# Reading a nanobody's interface with a bacterial ABM domain protein

The starting design is a nanobody (VHH), and modelling gives it no dependable position on its target, a bacterial ABM domain-containing protein. Every structure and binding effect described here is a prediction, and none has been measured.

Target sequence: MSLKLIATLTFPADQQDKAQEVLVELIEKSQADQGCLQYECFAVDKNVAEGEPVPEGDFVVLEEWWDEEALDVHVASEHFQAFLGAFAEGEIGLKIQRLNKLD

Starting nanobody: QVQLQESGGGSVQAGGSLKLSCAASGRTSGIKRMGWFRQAPGQDREFVATILWFGFTKYADSVKGRFTISRDNAKNTGYLQMNSLKPEDTAVYYCAASDNYSISADDPDAYWGQGTQVTVSS

A model of the two together, with the target as the first chain:
């Protein structure tokens, strides 16, 4: 019934502070979108032990929406489009994984 | 299922233009993203451009400023206007469509067309 997903975001190495500032605004407005049940953003911990590979991704958003229509409205929203427009073409990486609950 | 059919390929002199079309049919109501990839002989498939259903676009650096992607949601058709063509643009061009919002180049669940040849002569 609800739509559960993980969004993994990547940004240029020299724009991480900007990305975090822009994401905070996106988070606040996305949590207020109709049909948003969960919208929580986390920075990927890059401080790994010596010799261990750095994890992939810069930020992860855990999301849950009433349905696909609610997600469509969110993606077309002014605040989502403003988020995308804050960066030059090709600077943002966005991968989305849809999740099915194990029963 | 979604079926994609490309058209508009052909031969053109360097500096010329072509416009590719990609018509989607079948269950098209879920298409969130359309895009173009290309493959020259002996090379890996290369991302060219993508467009989301609300108009956001992304281009490969090699075509930025010369190519323009667009789509007509009512006709379920995507377009690639290719200007200032170079011999290096010679490839088979593939249309792709997806019901995923990802804007990365990789999408293992995309639907693909059969490809259309673009040949640019010097």
């Amino acid at each position: 019934m609800s739509l559960k997903l993980i969004a993994t975001l990547t940004f240029p190495a020299d724009q991480q502070d900007k990305a975090q500032e822009v994401l905070v605004e996106l988070i606040e407005k996305s949590q207020a979108d109709q049909g948003c049940l969960q919208y929580e953003c986390f920075a990927v911990d890059k401080n790994v032990a010596e010799g261990e590979p750095v994890p992939e991704g810069d930020f992860v958003v855990l999301e849950e929406w009433w349905d696909e229509e609610a997600l469509d409205v969110h993606v077309a929203s002014e605040h989502f489009q403003a988020f995308l427009g804050a960066f030059a073409e090709g600077e943002i990486g966005l991968k989305i994984q849809r999740l099915n609950k194990l029963d | 299922q979604v079926q994609l059919q490309e058209s508009g390929g052909g031969s053109v002199q360097a500096g010329g233009s072509l416009k590719l079309s990609c018509a989607a049919s079948g269950r098209t109501s879920g298409i969130k993203r359309m895009g173009w990839f290309r493959q020259a002989p002996g090379q890996d498939r290369e991302f060219v451009a993508t467009i989301l259903w609300f108009g956001f676009t992304k281009y490969a650096d090699s075509v930025k400023g010369r190519f323009t992607i667009s789509r007509d949601n009512a006709k379920n058709t995507g377009y690639l206007q290719m200007n200032s063509l170079k011999p290096e643009d010679t490839a088979v061009y593939y249309c792709a469509a997806s019901d995923n919002y990802s804007i990365s180049a990789d999408d293992p669940d995309a639907y693909w067309g059969q490809g259309t040849q673009v040949t640019v002569s010097s």

Residues are numbered sequentially along each chain, without an antibody numbering scheme. Each step makes a replacement in the best design so far, called the parent, and compares the result with it.

## Positions 32 and 33 in CDR1

After K32→H in the nanobody's CDR1 loop, does predicted binding go down? Yes, it does. Histidine is shorter than lysine and mostly uncharged at neutral pH, but neither version settles on the target, so there are no contacts to explain the drop. The starting design remains the parent.

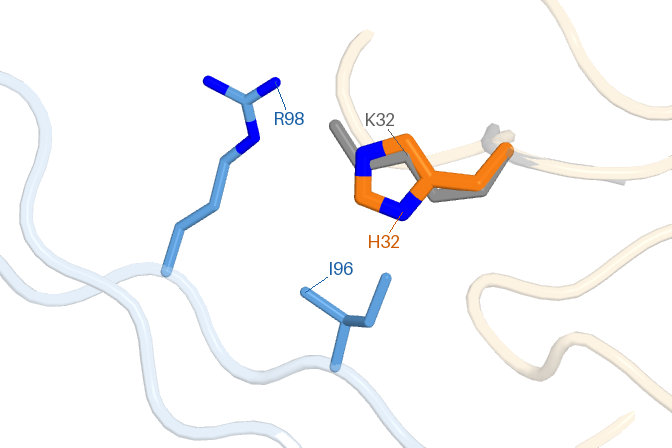
K32→H near target I96 and R98, with the old binder overlaid on the new pose, the old side chain in gray, the new one in orange and target residues in blue. Each close-up shows one of several predicted models, with close polar atoms joined by dashes; the text follows the consensus of the predictions, so the two can differ.

Does K32→R improve recognition of the target? Yes, predicted recognition improves. The nanobody now takes a defined position, with R32 forming salt bridges to the target's helical residues E68 and D72. Lysine is also positive, so charge alone seems insufficient. Arginine reaches a little farther, and its broad guanidinium group can donate hydrogen bonds in several directions, which probably suits neighbouring carboxylates. This variant becomes the parent.

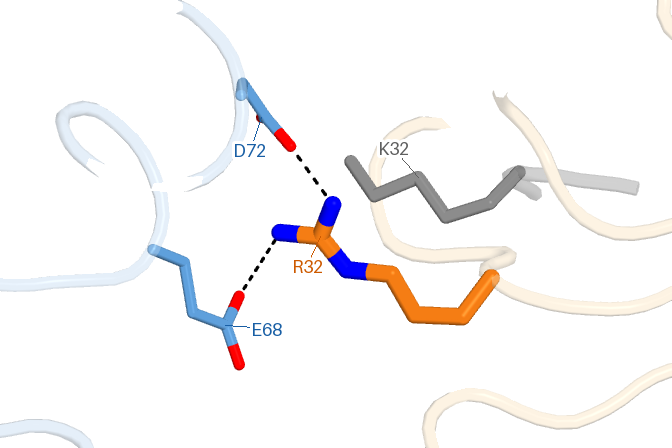
K32→R with target E68 and D72.

Is the R32→Q variant a weaker or stronger partner? Much weaker, the prediction suggests. Glutamine can make hydrogen bonds but has no charge to sustain the salt bridges to target E68 and D72, and the model no longer places the nanobody reliably.

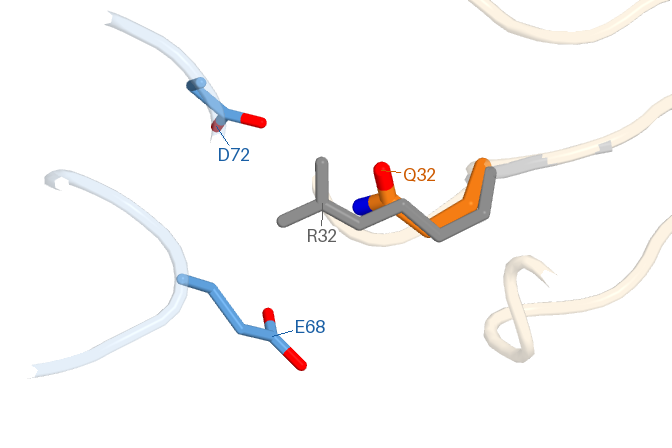
R32→Q overlaid on the parent's pose, beside target E68 and D72.

What does R32→N do to the bound state? The modelled complex is strongly destabilised, and its arrangement becomes uncertain. Asparagine carries the same neutral amide as glutamine on a shorter stem, so it likely lacks both the charge and the reach that served arginine at target E68 and D72.

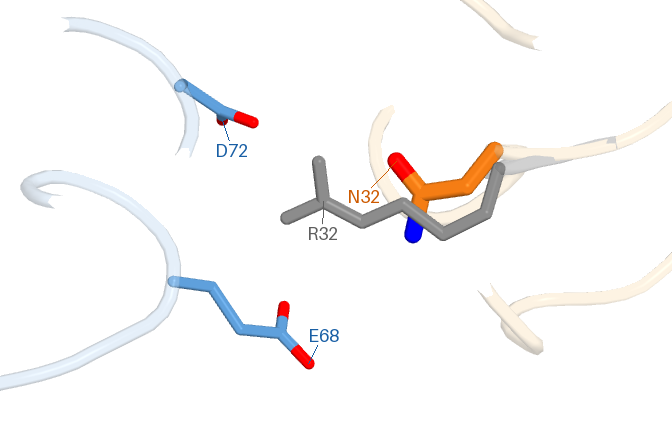
R32→N overlaid on the parent's pose, beside target E68 and D72.

With R32→S, does predicted binding fall? Yes, though less steeply than with either amide. Serine's small hydroxyl cannot stand in for the salt bridges to target E68 and D72, and again no clear binding mode emerges. The contacts do not show why serine costs less. The parent keeps R32.

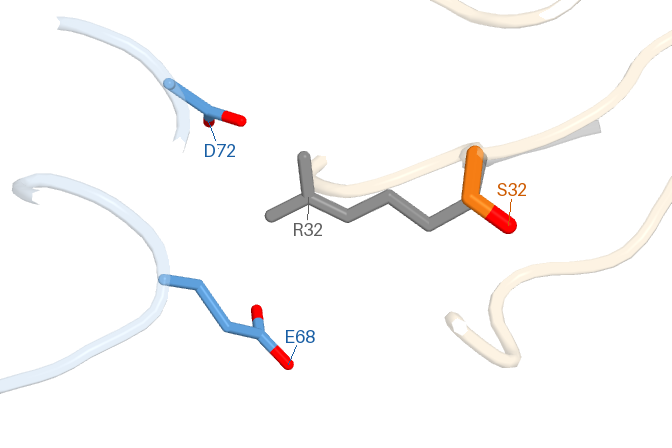
R32→S with target E68 and D72.

Does R33→A, at the next position in CDR1, help the nanobody recognise its target? Yes, predicted recognition improves greatly. Neither arginine nor alanine holds a lasting contact with the target here, and the differences appear elsewhere. The nanobody's K58 gains a hydrogen bond to the backbone of target L94, and its Y101 comes to rest against target R98. Meanwhile, its T57 loses a hydrogen bond to target E89.

One possible reading is that removing a bulky, charged side chain lets the nearby loops sit better against the target's strands. The design with K32→R + R33→A becomes the parent.

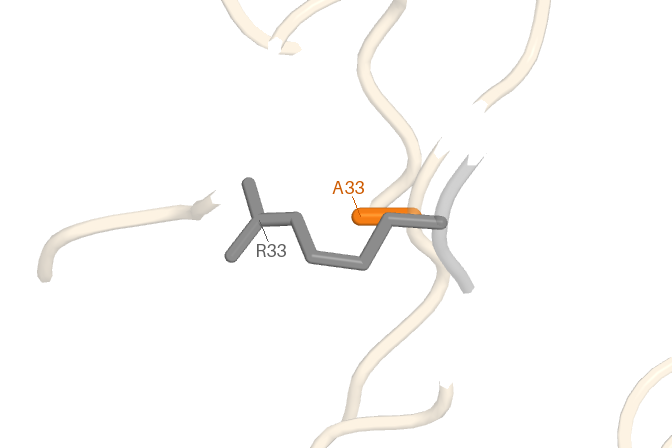
R33→A, with no target residue near enough to be drawn.

## Positions 57 and 54 in CDR2, and 101 in CDR3

Does T57→G in CDR2 make a weaker or stronger partner? Apparently neither, as predicted binding is about the same. In this parent, T57 only grazes E89 in a target loop, and glycine makes no persistent contact. The threonine side chain seems to contribute little, and with nothing gained the parent stays as it is.

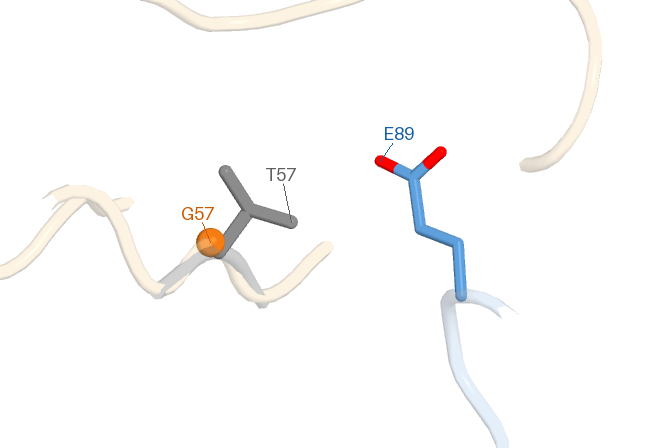
T57→G with target E89.

How does F54→Y, also in CDR2, affect the bound state? It is predicted to be severely destabilised. The nanobody's F54 nestles against V75, F80 and L84, a hydrophobic patch on the target's helices, whereas the tyrosine variant finds no trustworthy placement. Tyrosine adds only a hydroxyl, but that group needs room and a hydrogen-bonding partner, and this patch may offer neither.

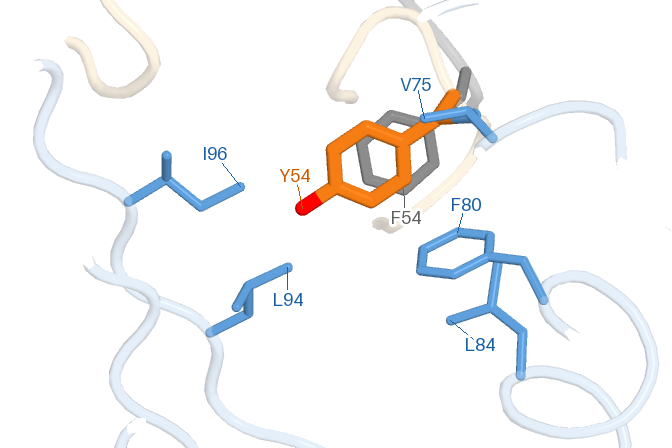
F54→Y with target V75, F80, L84, L94 and I96.

After Y101→R in CDR3, is binding expected to go down? Yes, sharply. The nanobody's Y101 lies against target L5, L71, I96 and R98, spanning strand and helix residues. With arginine, the model cannot settle on a complex. A flexible, charged chain is probably a poor substitute for a broad ring among these mostly nonpolar neighbours, and target R98 may also repel it.

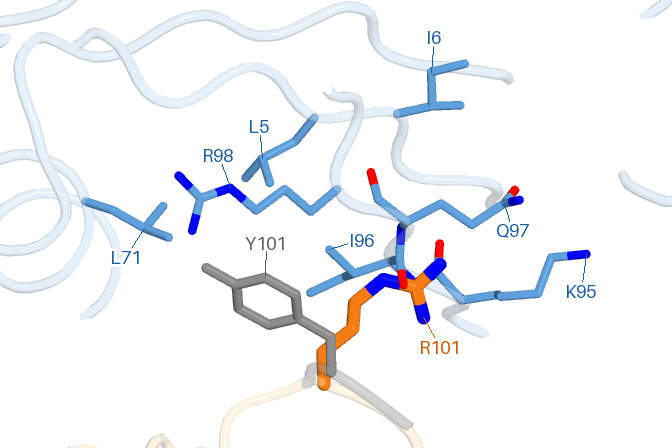
Y101→R overlaid on the parent's pose, with target residues including L5, L71, I96 and R98.

## Positions 29 and 32 in CDR1, and 58 in CDR2

Does S29→D in CDR1 bring better recognition? No, predicted recognition is essentially unaffected. Neither residue engages the target consistently, so the added negative charge presumably has little to attract or repel. The replacement is not carried forward.

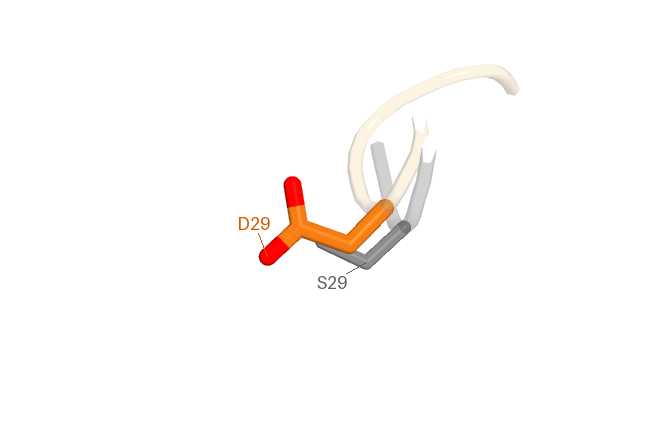
S29→D, with no target residue close enough to appear.

Is the K58→M variant, changed in CDR2, a weaker or stronger partner? Neither, going by the prediction. Lysine's hydrogen bond to the backbone of target L94 gives way to methionine packing against that same strand residue, and the nanobody's Y101 picks up a hydrogen bond to target E68. These gains may roughly offset the loss, which suggests that position 58 can meet the strand in more than one way. The parent retains K58.

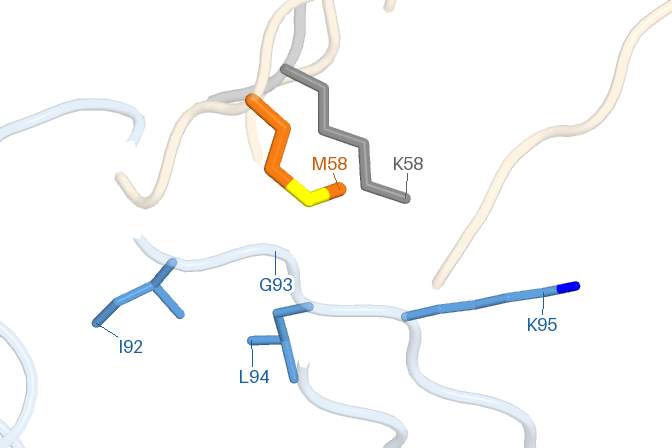
K58→M beside target I92, G93, L94 and K95.

What is the impact of R32→L on the bound state, now that CDR1 carries A33? The computed complex is heavily destabilised. In this parent, R32 leans against target E68 as well as forming salt bridges with E68 and D72. Leucine could offer some packing but nothing to pair with the acids, and the nanobody loses its defined position. Arginine's charged tip thus appears to matter in this parent too.

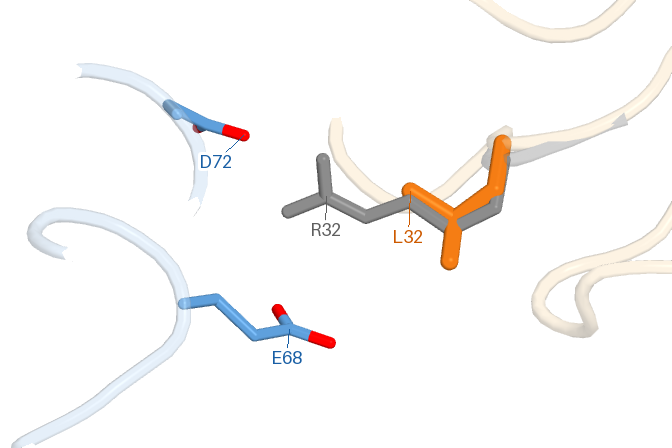
R32→L overlaid on the parent's pose, beside target E68 and D72.

## Position 101 in CDR3, and 52 and 53 in CDR2

Does predicted binding drop with Y101→H in CDR3? Yes, by a wide margin. Tyrosine's packing against target L5, L71, I96 and R98 gives way to a complex too uncertain to interpret. Histidine is aromatic, but its ring is smaller and more polar, so it probably covers this surface poorly.

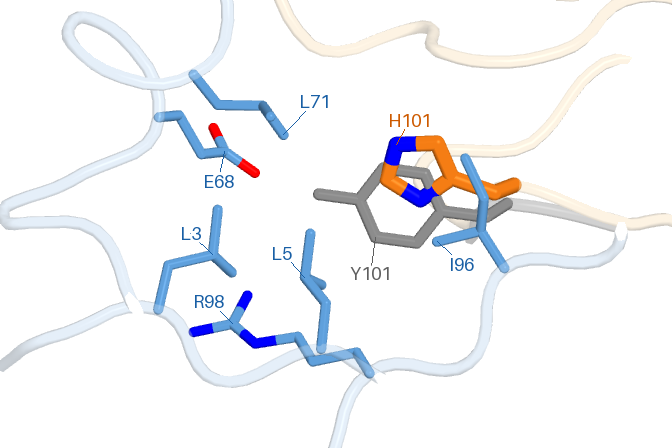
Y101→H overlaid on the parent's pose, with target L3, L5, E68, L71, I96 and R98.

Does L52→F in CDR2 improve recognition? No, predicted recognition worsens greatly. Leucine only brushes target L94 and I96, while phenylalanine packs against I96 in a complex that is still well defined. That closer contact does not explain the loss. The larger ring might crowd the neighbouring side chains or shift the loop, so a new contact need not mean a better design. L52 stays.

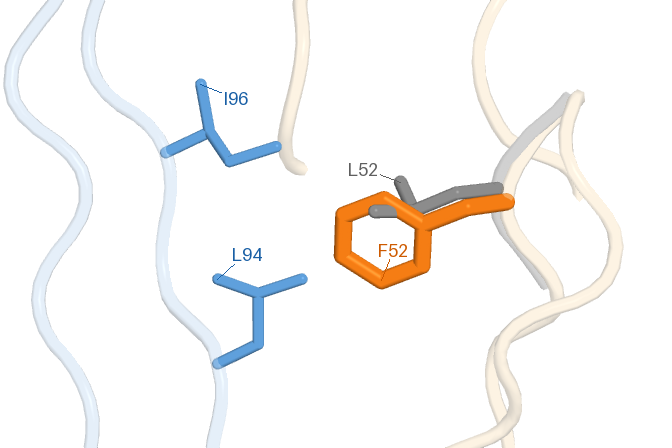
L52→F with target L94 and I96.

Does W53→Y, its neighbour in CDR2, give a weaker or stronger partner? A far weaker one, according to the model. The nanobody's W53 rests on target L71 and V75 and hydrogen-bonds to D72, while the tyrosine variant has no reliable binding mode. Tryptophan combines a wide nonpolar face with a ring NH. Tyrosine is smaller and holds its donor elsewhere, so it likely cannot do both jobs on this helix.

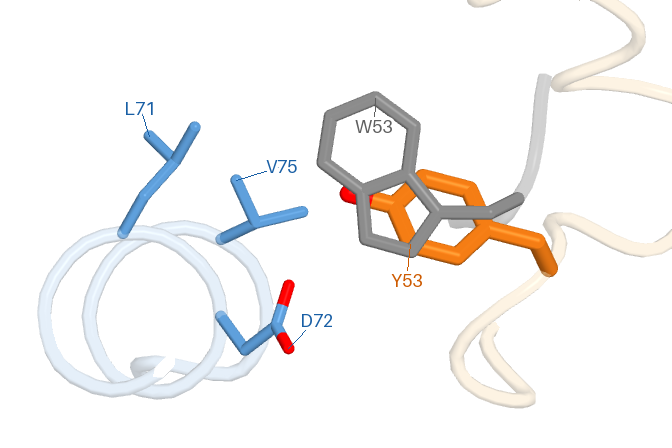
W53→Y with target L71, D72 and V75.

How does the bound state respond to Y101→Q in CDR3? It is predicted to be greatly destabilised. Glutamine has no ring to lay across target L5, L71, I96 and R98, and the nanobody's placement again becomes unclear. Together with the arginine and histidine variants, this suggests that the site needs a large, mostly nonpolar face. The parent keeps Y101.

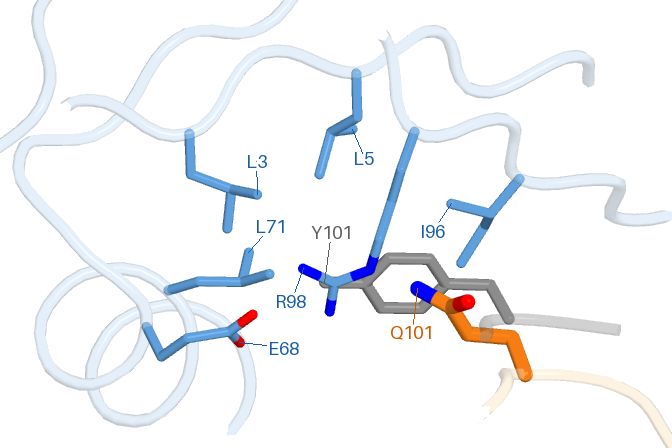
Y101→Q with target L3, L5, E68, L71, I96 and R98.

## The whole interface

The best design overall carries K32→R + R33→A. Its predicted binding is far better than that of the starting design, and its interface is modelled with confidence.

Final nanobody: QVQLQESGGGSVQAGGSLKLSCAASGRTSGIRAMGWFRQAPGQDREFVATILWFGFTKYADSVKGRFTISRDNAKNTGYLQMNSLKPEDTAVYYCAASDNYSISADDPDAYWGQGTQVTVSS

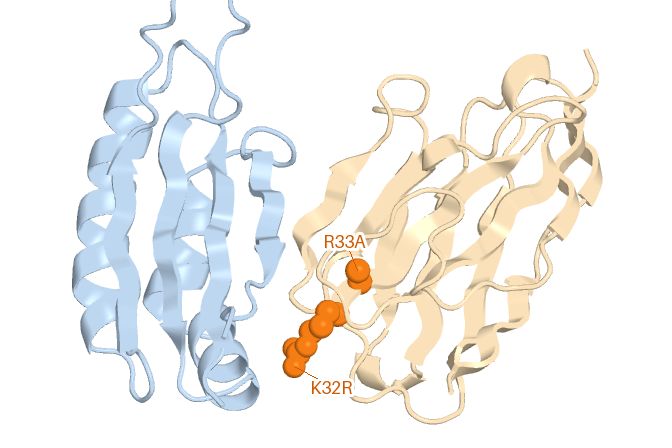
The final complex, with the target in pale blue, the nanobody in pale orange and the side chains that differ from the start as orange spheres.

On the target's helices, the predictions favor arginine at nanobody position 32, facing E68 and D72. Lysine, glutamine, asparagine, serine and leucine all fare worse there, and histidine falls below lysine. They also favor tryptophan at nanobody position 53, covering target L71 and V75 while bonding to D72, and phenylalanine at 54, against target V75, F80 and L84.

Toward the strands, they favor the broad ring of nanobody Y101 across target L5, L71, I96 and R98. Nanobody F56 lies along target I92, G93 and L94, though no step tests its importance. At nanobody position 58, either lysine's hydrogen bond or methionine's packing serves at target L94. Alanine is much preferred to arginine at nanobody position 33, despite making no stable contact, while positions 29 and 57 tolerate the replacements tried.

The predictions argue against giving up R32, enlarging L52 to phenylalanine, putting tyrosine at 53 or 54, or trading Y101 for a more polar side chain. This target appears to want a well-placed arginine at its acidic pair and closely fitted aromatic rings on the hydrophobic surface beside it.